Scientist: The target is a PLAT domain-containing protein from an unclassified Streptomyces.

Target sequence: MDEDAFVESGVTTVGEGTRNLSSLTKGKRYEAVVACVGTGAVNVTIGSTPARTQNCDGNAVTYRIQSAPADLTLIIKGSPGASGAVAWQINEEQGH

Starting nanobody, numbered sequentially along the chain: EVQLQASGGGLVQPGGSLRLSCAASGITSSIQMMSWYRQAPGKQREVVATITRGGKTYYQDSVEGRFTISRDMAKNTVYLQMNSLKPEDTAVYFCNALTLYRGLRFYWGQGTQVTVSS

The predicted pose of the binder on its target:
């Protein structure tokens, strides 16, 4: 169920961005879903992975976390000249 | 679940005005932002304006200063006031809601045609 999978979510502006720390179960699989609406792009960094660019075109992008650390950092930062709103959600992947 | 009903399109001359409405029903307390998108023939859908739950607004560069997104919290309705319309604004306009209840979900209304022509 989506309720059982939910970990954390947030909404902010592209200009402010976010730095979120979530407590996860080490070794479990999670996903981060990011949607950005506006102009330009955001850079999404999940834990220690390299930043990935996502356009602010209103589409959701799913970032898989195959083996979670106990503490996961999600950083969303607007590219130069970007503006708009960004929403994100962290869920536990349903494994079966 | 959220249902969206968009309305207010029509035919106007260049320089004219239109006001689009998007009424939301269902689990509207889960809505975190609402946006207007548009799609012209042969082009990809693009975001025009967005309003967040907190009231912050964002506009595509080509419409900023001419379009205003607003909301009526009591009616769960979002509006797009479109002034100084240009032929380039001709498109089907869609409203969209993003929710964070039981996952991150998009909900789309039916399109409403806006035609700006002499």
């Amino acid at each position: 169920m989506d309720e059982d999978a939910f970990v954390e979510s947030g909404v902010t502006t592209v200009g402010e961005g976010t730095r979120n720390l979530s407590s996860l179960t080490k070794g479990k699989r999670y996903e981060a879903v990011v949607a950005c609406v506006g102009t330009g792009a955001v850079n999404v960094t999940i834990g220690s992975t390299p930043a990935r660019t996502q356009n602010c075109d209103g589409n959701a992008v799913t970032y898989r976390i195959q083996s979670a650390p106990a503490d996961l950092t999600l950083i969303i930062k607007g590219s130069p000249g970007a503006s708009g709103a960004v929403a994100w959600q962290i869920n536990e992947e349903q494994g079966h | 679940e959220v249902q969206l009903q968009a309305s207010g399109g029509g035919l106007v001359q260049p320089g004219g005005s239109l006001r689009l409405s998007c009424a939301a029903s269902g689990i509207t307390s889960s809505i975190q932002m609402m946006s207007w998108y548009r799609q012209a023939p042969g082009k990809q859908r693009e975001v025009v304006a967005t309003i967040t739950r907190g009231g912050k607004t964002y506009y595509q560069d080509s419409v900023e200063g001419r379009f205003t997104i607003s909301r009526d919290m009591a009616k769960n309705t979002v509006y797009l006031q479109m002034n100084s319309l240009k032929p380039e604004d001709t498109a089907v306009y869609f409203c969209n809601a993003l929710t964070l209840y039981r996952g991150l979900r998009f909900y789309w209304g039916q399109g409403t045609q806006v035609t700006v022509s002499s």

All structures and binding effects here are computed predictions, not experimental measurements.

What does L100S, in the binder's CDR3, do?

Colleague: It is predicted to strengthen binding and becomes the baseline. Leucine lay against target S9 and Q89, while serine only grazes Q89. Elsewhere, binder Y58 shifts from target T13 toward G38 and S83. The contacts don't clearly explain the gain.

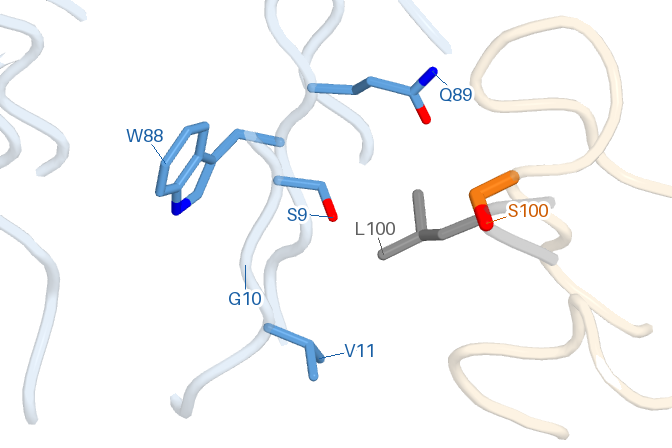
L100S near target S9 and Q89, with the old side chain gray, the new one orange and target residues blue. Only one of the repeated predictions is pictured each time, with dashes for its possible hydrogen bonds; the text follows the consensus of the predictions, so the two can differ.

Scientist: What about S35A/L104I, in CDR1 and CDR3?

Colleague: Predicted affinity decreases sharply, and no reliable bound structure emerges. Binder S35 only brushed target V37, whereas L104 rested on the strand residues V33, A87, W88 and Q89. Isoleucine branches closer to the backbone and may fit that surface poorly, but either mutation could be responsible.

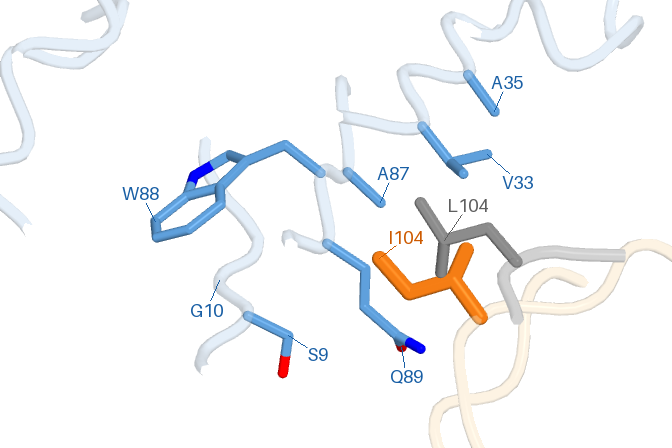
L104I beside target V33, A87, W88 and Q89.

Scientist: And Y101R/L104F, both in CDR3?

Colleague: Predicted affinity increases, so this pair is carried forward. Binder Y101 had no stable contact; arginine forms a salt bridge with target E3, touches F6 and makes a backbone hydrogen bond to Q89. Phenylalanine keeps leucine's contacts and adds target V34, A35 and A60. A flat ring plausibly suits a surface rich in small nonpolar residues, though the credit can't be divided.

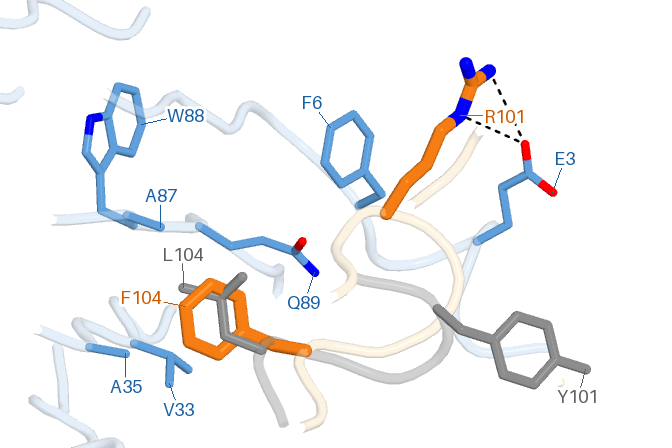
Y101R/L104F with target E3, F6, V33, A35 and Q89.

Scientist: How does S100N/F104Y fare?

Colleague: It is predicted to weaken binding greatly, with no dependable placement of the binder. Serine only skimmed target S9 and Q89, and asparagine needs more room. Tyrosine adds a hydroxyl to the ring covering target V33 and A35, which could be costly if buried without a partner. Both explanations are tentative.

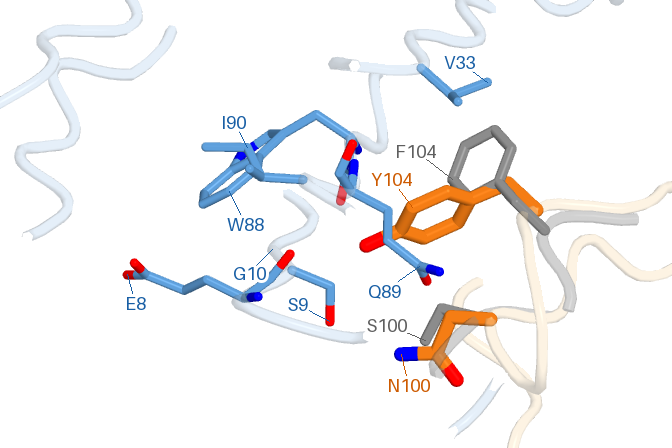
S100N/F104Y laid onto the baseline's pose, near target S9, V33, W88 and Q89.

Scientist: What happens in CDR2 with T52A/Y58W?

Colleague: Predicted affinity falls steeply. Alanine still touches target V11, as threonine did. But tyrosine lay against target G38, S83 and G84 and hydrogen-bonded to T39, while tryptophan sits over V11, T12 and T13 instead. The binder shifts and its K56 leaves target T13, so the larger ring may not fit the old arrangement.

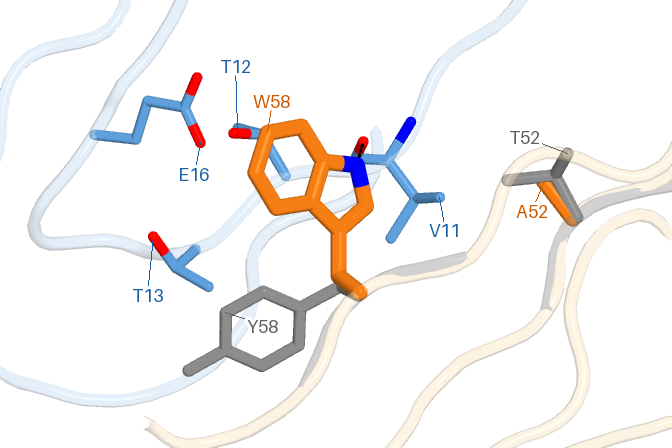
T52A/Y58W near target V11, T12 and T13, with the old binder laid onto the new pose.

Scientist: Take Q32E/M33I/Y58V/F106N, spanning all three CDRs.

Colleague: This mutant is predicted to strengthen binding and becomes the baseline. Binder I33 keeps methionine's contacts with target V37 and A85 and adds V11 and V86, a nonpolar setting that suits isoleucine. E32 touches target V11 more lightly than glutamine did. V58 gives up the hydrogen bond to target T39 and settles against T13 and G84. N106 trades phenylalanine's packing for a hydrogen bond to the backbone of target G58. The whole binder shifts too, so no single mutation gets the credit.

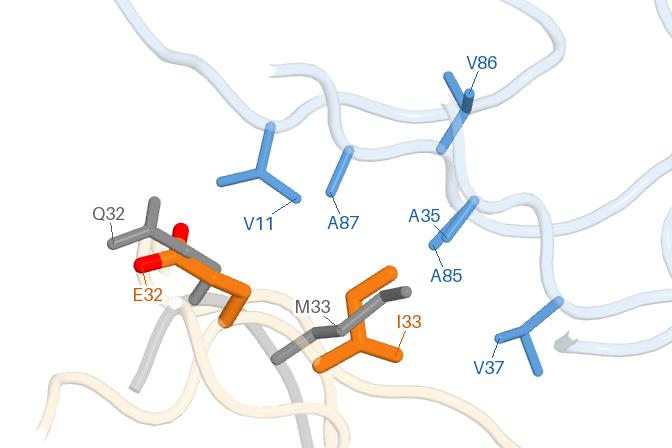
Q32E and M33I with target V11, V37, A85 and V86.

Scientist: What does S100F/F104L give?

Colleague: Predicted affinity decreases. Binder F100 lies against target S9, W88 and Q89, but the hydrogen bonds S100 had come to make with D2 and Q89 disappear. L104 no longer reaches target A60, W88 or Q89, and binder R102 loses its salt bridge with target E31. The new ring apparently doesn't compensate.

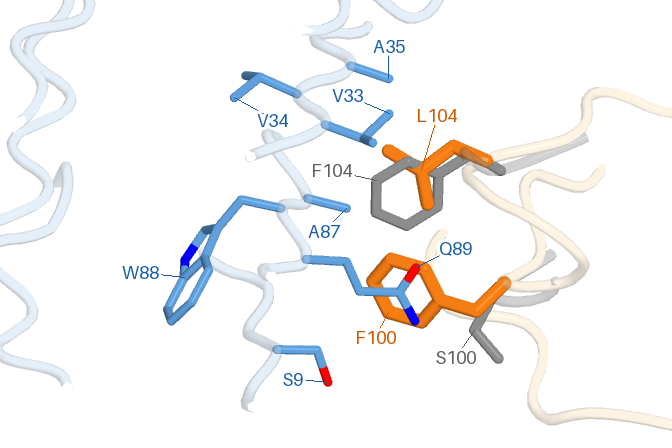
S100F/F104L beside target S9, V33, W88 and Q89.

Scientist: And S100L/R101D?

Colleague: The pair is predicted to strengthen binding, and both mutations are kept. The restored leucine gives up serine's hydrogen bonds and lies against target S9 and Q89. Aspartate loses arginine's salt bridge with target E3 but retains the backbone hydrogen bond to Q89. Binder V47 and K56 also gain contact with target V37 and E16, respectively. Why this trade pays is unclear, but since serine won earlier, the preference at binder position 100 seems to depend on its surroundings.

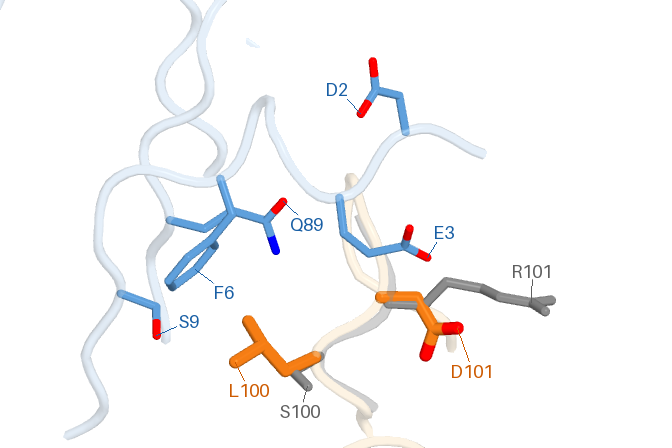
S100L/R101D with target D2, E3, S9 and Q89.

Scientist: What about R53K/V58E in CDR2?

Colleague: Predicted affinity is essentially unchanged, so the baseline stays. Lysine touches target V11 as arginine did. Glutamate keeps valine's contacts and adds hydrogen bonds to target T13 and the backbone of G15 and G84. Those bonds may only repay the cost of stripping water from a charged group.

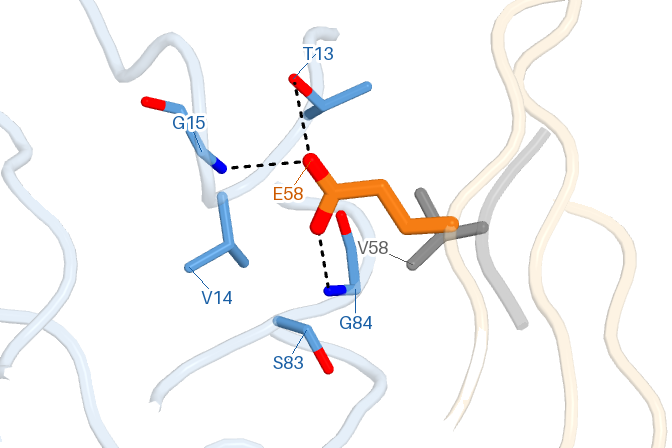
V58E beside target T13, G15, S83 and G84.

Scientist: How does I33T/F104W compare?

Colleague: Predicted affinity drops markedly. Binder T33 only brushes target V11 and A85 and loses V86, as might be expected of a smaller, more polar residue. Tryptophan keeps phenylalanine's contacts and adds a hydrogen bond to the backbone of target V33, but binder V47 and T50 leave target V37. Weaker nonpolar packing may be the cause, though tryptophan's bulk could contribute.

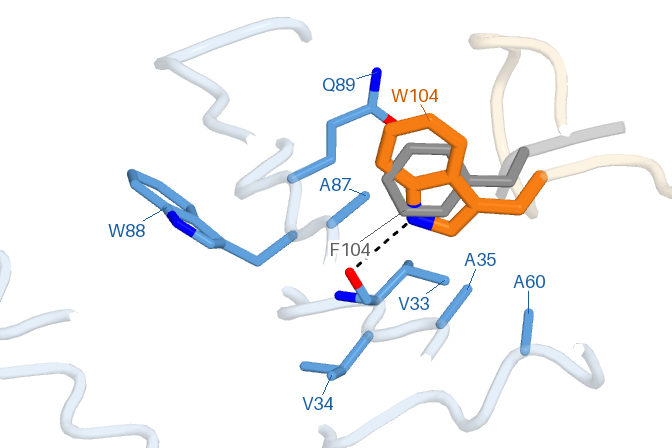
F104W with target V33, A35, A60 and W88.

Scientist: And K56S alone, in CDR2?

Colleague: It is predicted to leave binding about the same, and isn't adopted. Lysine touched target T13 and formed a salt bridge with the loop residue E16; serine just grazes T13. That bridge therefore seems dispensable. Binder V47 and T50 leave target V37 here too, so that loss alone probably doesn't explain the previous drop.

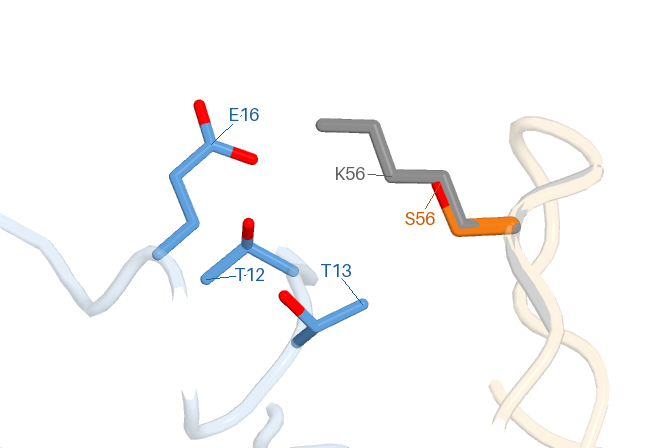
K56S near target T13 and E16.

Scientist: What comes of S35I/T52Y/G103L/F104L?

Colleague: A large decrease in predicted affinity, and no trustworthy bound structure. Small binder residues become bulky ones: S35 near target V37, T52 against V11, and G103, whose backbone hydrogen-bonded to Q89. Position 104 also loses its ring. Crowding is plausible, but can't be traced to one position.

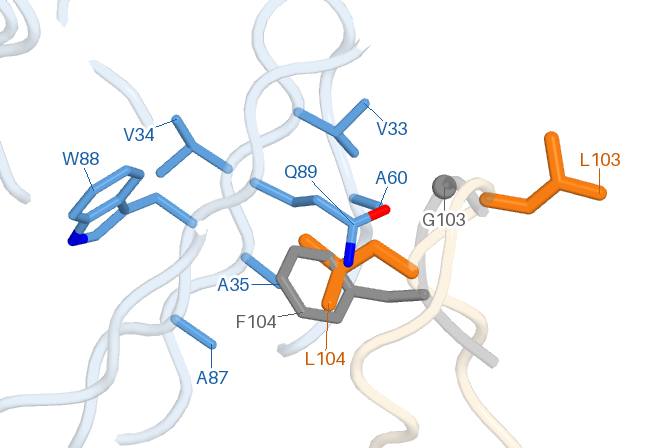
G103L/F104L beside target V33, A35, W88 and Q89.

Scientist: What about V58Y/R102G?

Colleague: This mutant is predicted to weaken binding substantially. Tyrosine leaves target T13 but hydrogen-bonds to S83. Binder R102 formed a salt bridge with target E31, lay along N91 and hydrogen-bonded to the backbone of E92; glycine loses all that and may loosen the loop. Earlier baselines accommodated Y58, so losing arginine is the likelier cause, though it isn't isolated.

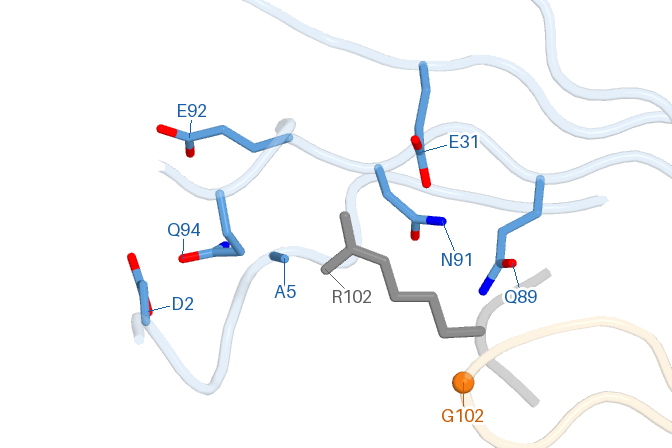
R102G with target E31, Q89, N91 and E92.

Scientist: And R53W/R102N/G103V/F104V?

Colleague: Predicted affinity decreases. Binder W53 loses arginine's contact with target V11, V103 loses glycine's backbone bond to Q89, and V104 reaches only A35 and A60. N102 gives up the salt bridge with target E31 but hydrogen-bonds to Q89, which may soften the loss.

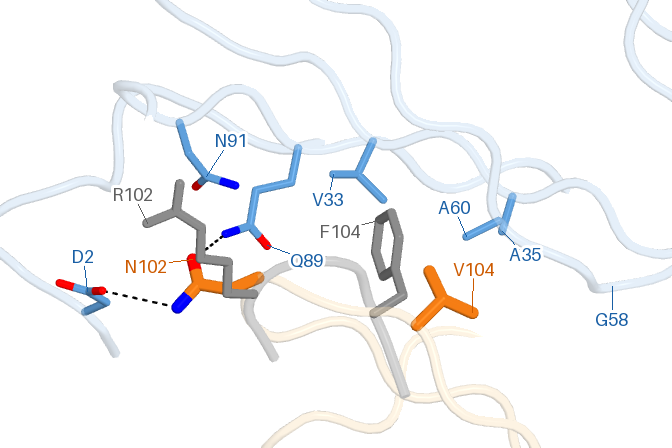
R102N and F104V near target A35, A60, Q89 and N91.

Scientist: What does K56S/F104I do?

Colleague: It is predicted to weaken binding considerably. K56S alone was about neutral, which points to F104I. Isoleucine touches much the same target surface but loses Q89, and binder I33 slips off target V86. Being hydrophobic is apparently not enough at position 104; shape seems to matter too.

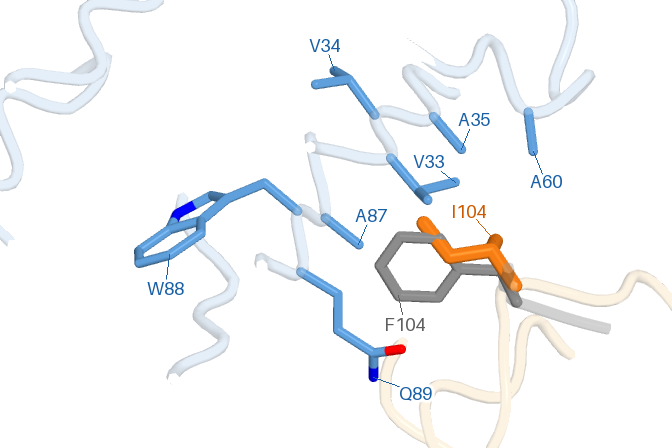
F104I with target V33, A35, A87, W88 and Q89.

Scientist: How about L98S/D101N/R102G/F104L, all in CDR3?

Colleague: Predicted affinity falls a long way. Binder S98 loses leucine's contact with target A35, N101 loses the backbone bond to Q89, and G102 loses the salt bridge with E31. L104 retreats from target A60, W88 and Q89. Nonpolar and polar contacts go together, so their shares can't be separated.

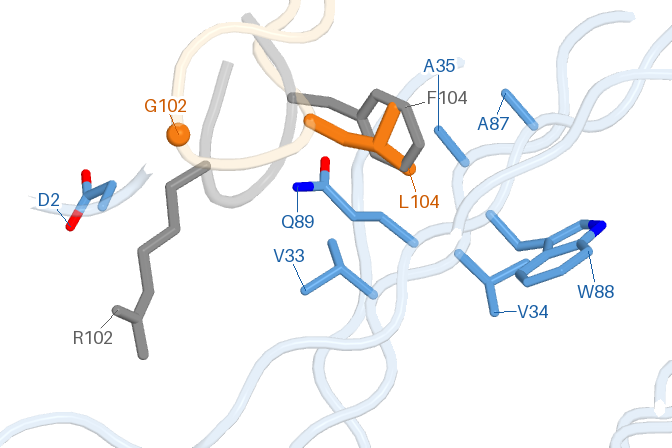
R102G and F104L beside target V33, A35, W88 and Q89.

Scientist: And E32D/I33L in CDR1?

Colleague: Predicted affinity holds roughly steady, and the baseline stands. Aspartate sits closer against target V11 and A87 than glutamate did. Leucine keeps target A85 and V86, trading V11 for V37 and A87. Both mutations preserve side-chain character, which probably explains the tolerance.

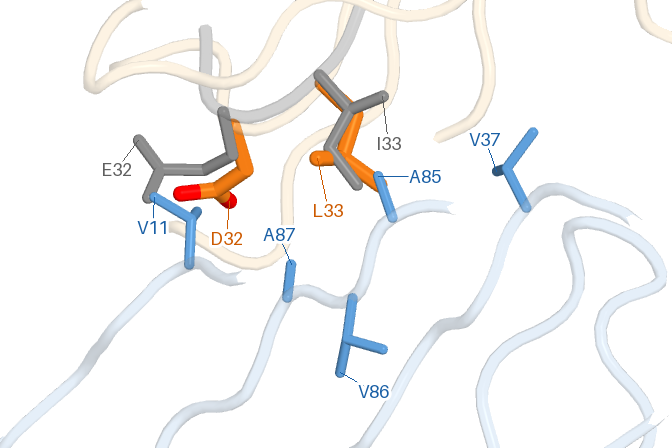
E32D/I33L with target V11, V37, A85, V86 and A87.

Scientist: What happens with I33T/S35R/L100H/F104W?

Colleague: Predicted affinity decreases sharply, and the binder finds no convincing position. I33T/F104W already fared poorly. This mutant also puts a long, charged arginine where serine brushed target V37, and a polar histidine where leucine met S9 and Q89. Without a reliable structure, their effects remain uncertain.

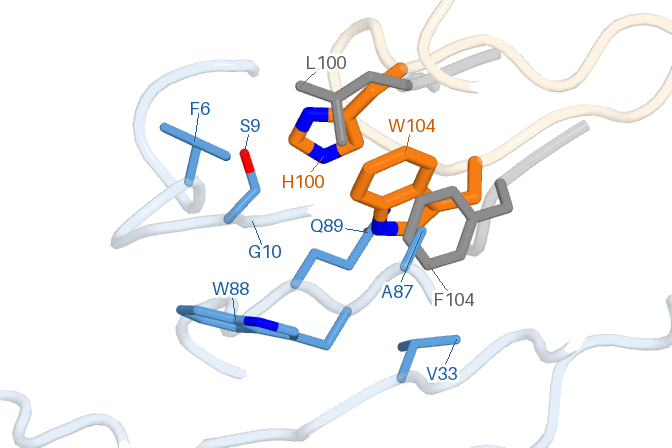
L100H and F104W laid onto the baseline's pose, near target S9, V33, W88 and Q89.

Scientist: Which design is best overall?

Colleague: The baseline reached with S100L/R101D. It carries Q32E/M33I/Y58V/Y101D/L104F/F106N relative to the start, with leucine back at position 100. It is predicted to bind far more strongly than the starting nanobody, and its modelled interface is confident.

Its sequence: EVQLQASGGGLVQPGGSLRLSCAASGITSSIEIMSWYRQAPGKQREVVATITRGGKTVYQDSVEGRFTISRDMAKNTVYLQMNSLKPEDTAVYFCNALTLDRGFRNYWGQGTQVTVSS

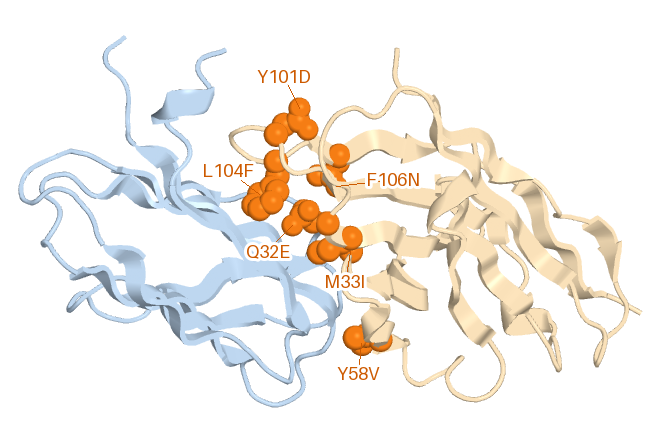
The final complex, with the target pale blue, the binder pale orange and side chains that differ from the start as orange spheres.

Scientist: So what does this target want from a binder?

Colleague: The predictions favor nonpolar cover for its strands, with polar contacts alongside. Binder position 104 does best with phenylalanine, spread over target V33, A35, A60, A87, W88 and Q89. Position 33 suits isoleucine or leucine against target A85 and V86, and binder L98 adds cover at A35. Arginine at 102 is favored for reaching target E31, while binder D101 and G103 hold target Q89 through backbone hydrogen bonds. Binder positions 56 and 58 are more forgiving, and position 100 accepts serine or leucine depending on context.

The predictions argue against replacing binder F104, making position 33 polar, removing R102, or adding bulk at 35 and 103, although those mutations all came in combinations. Extra hydrogen bonds or salt bridges do not by themselves assure higher predicted affinity.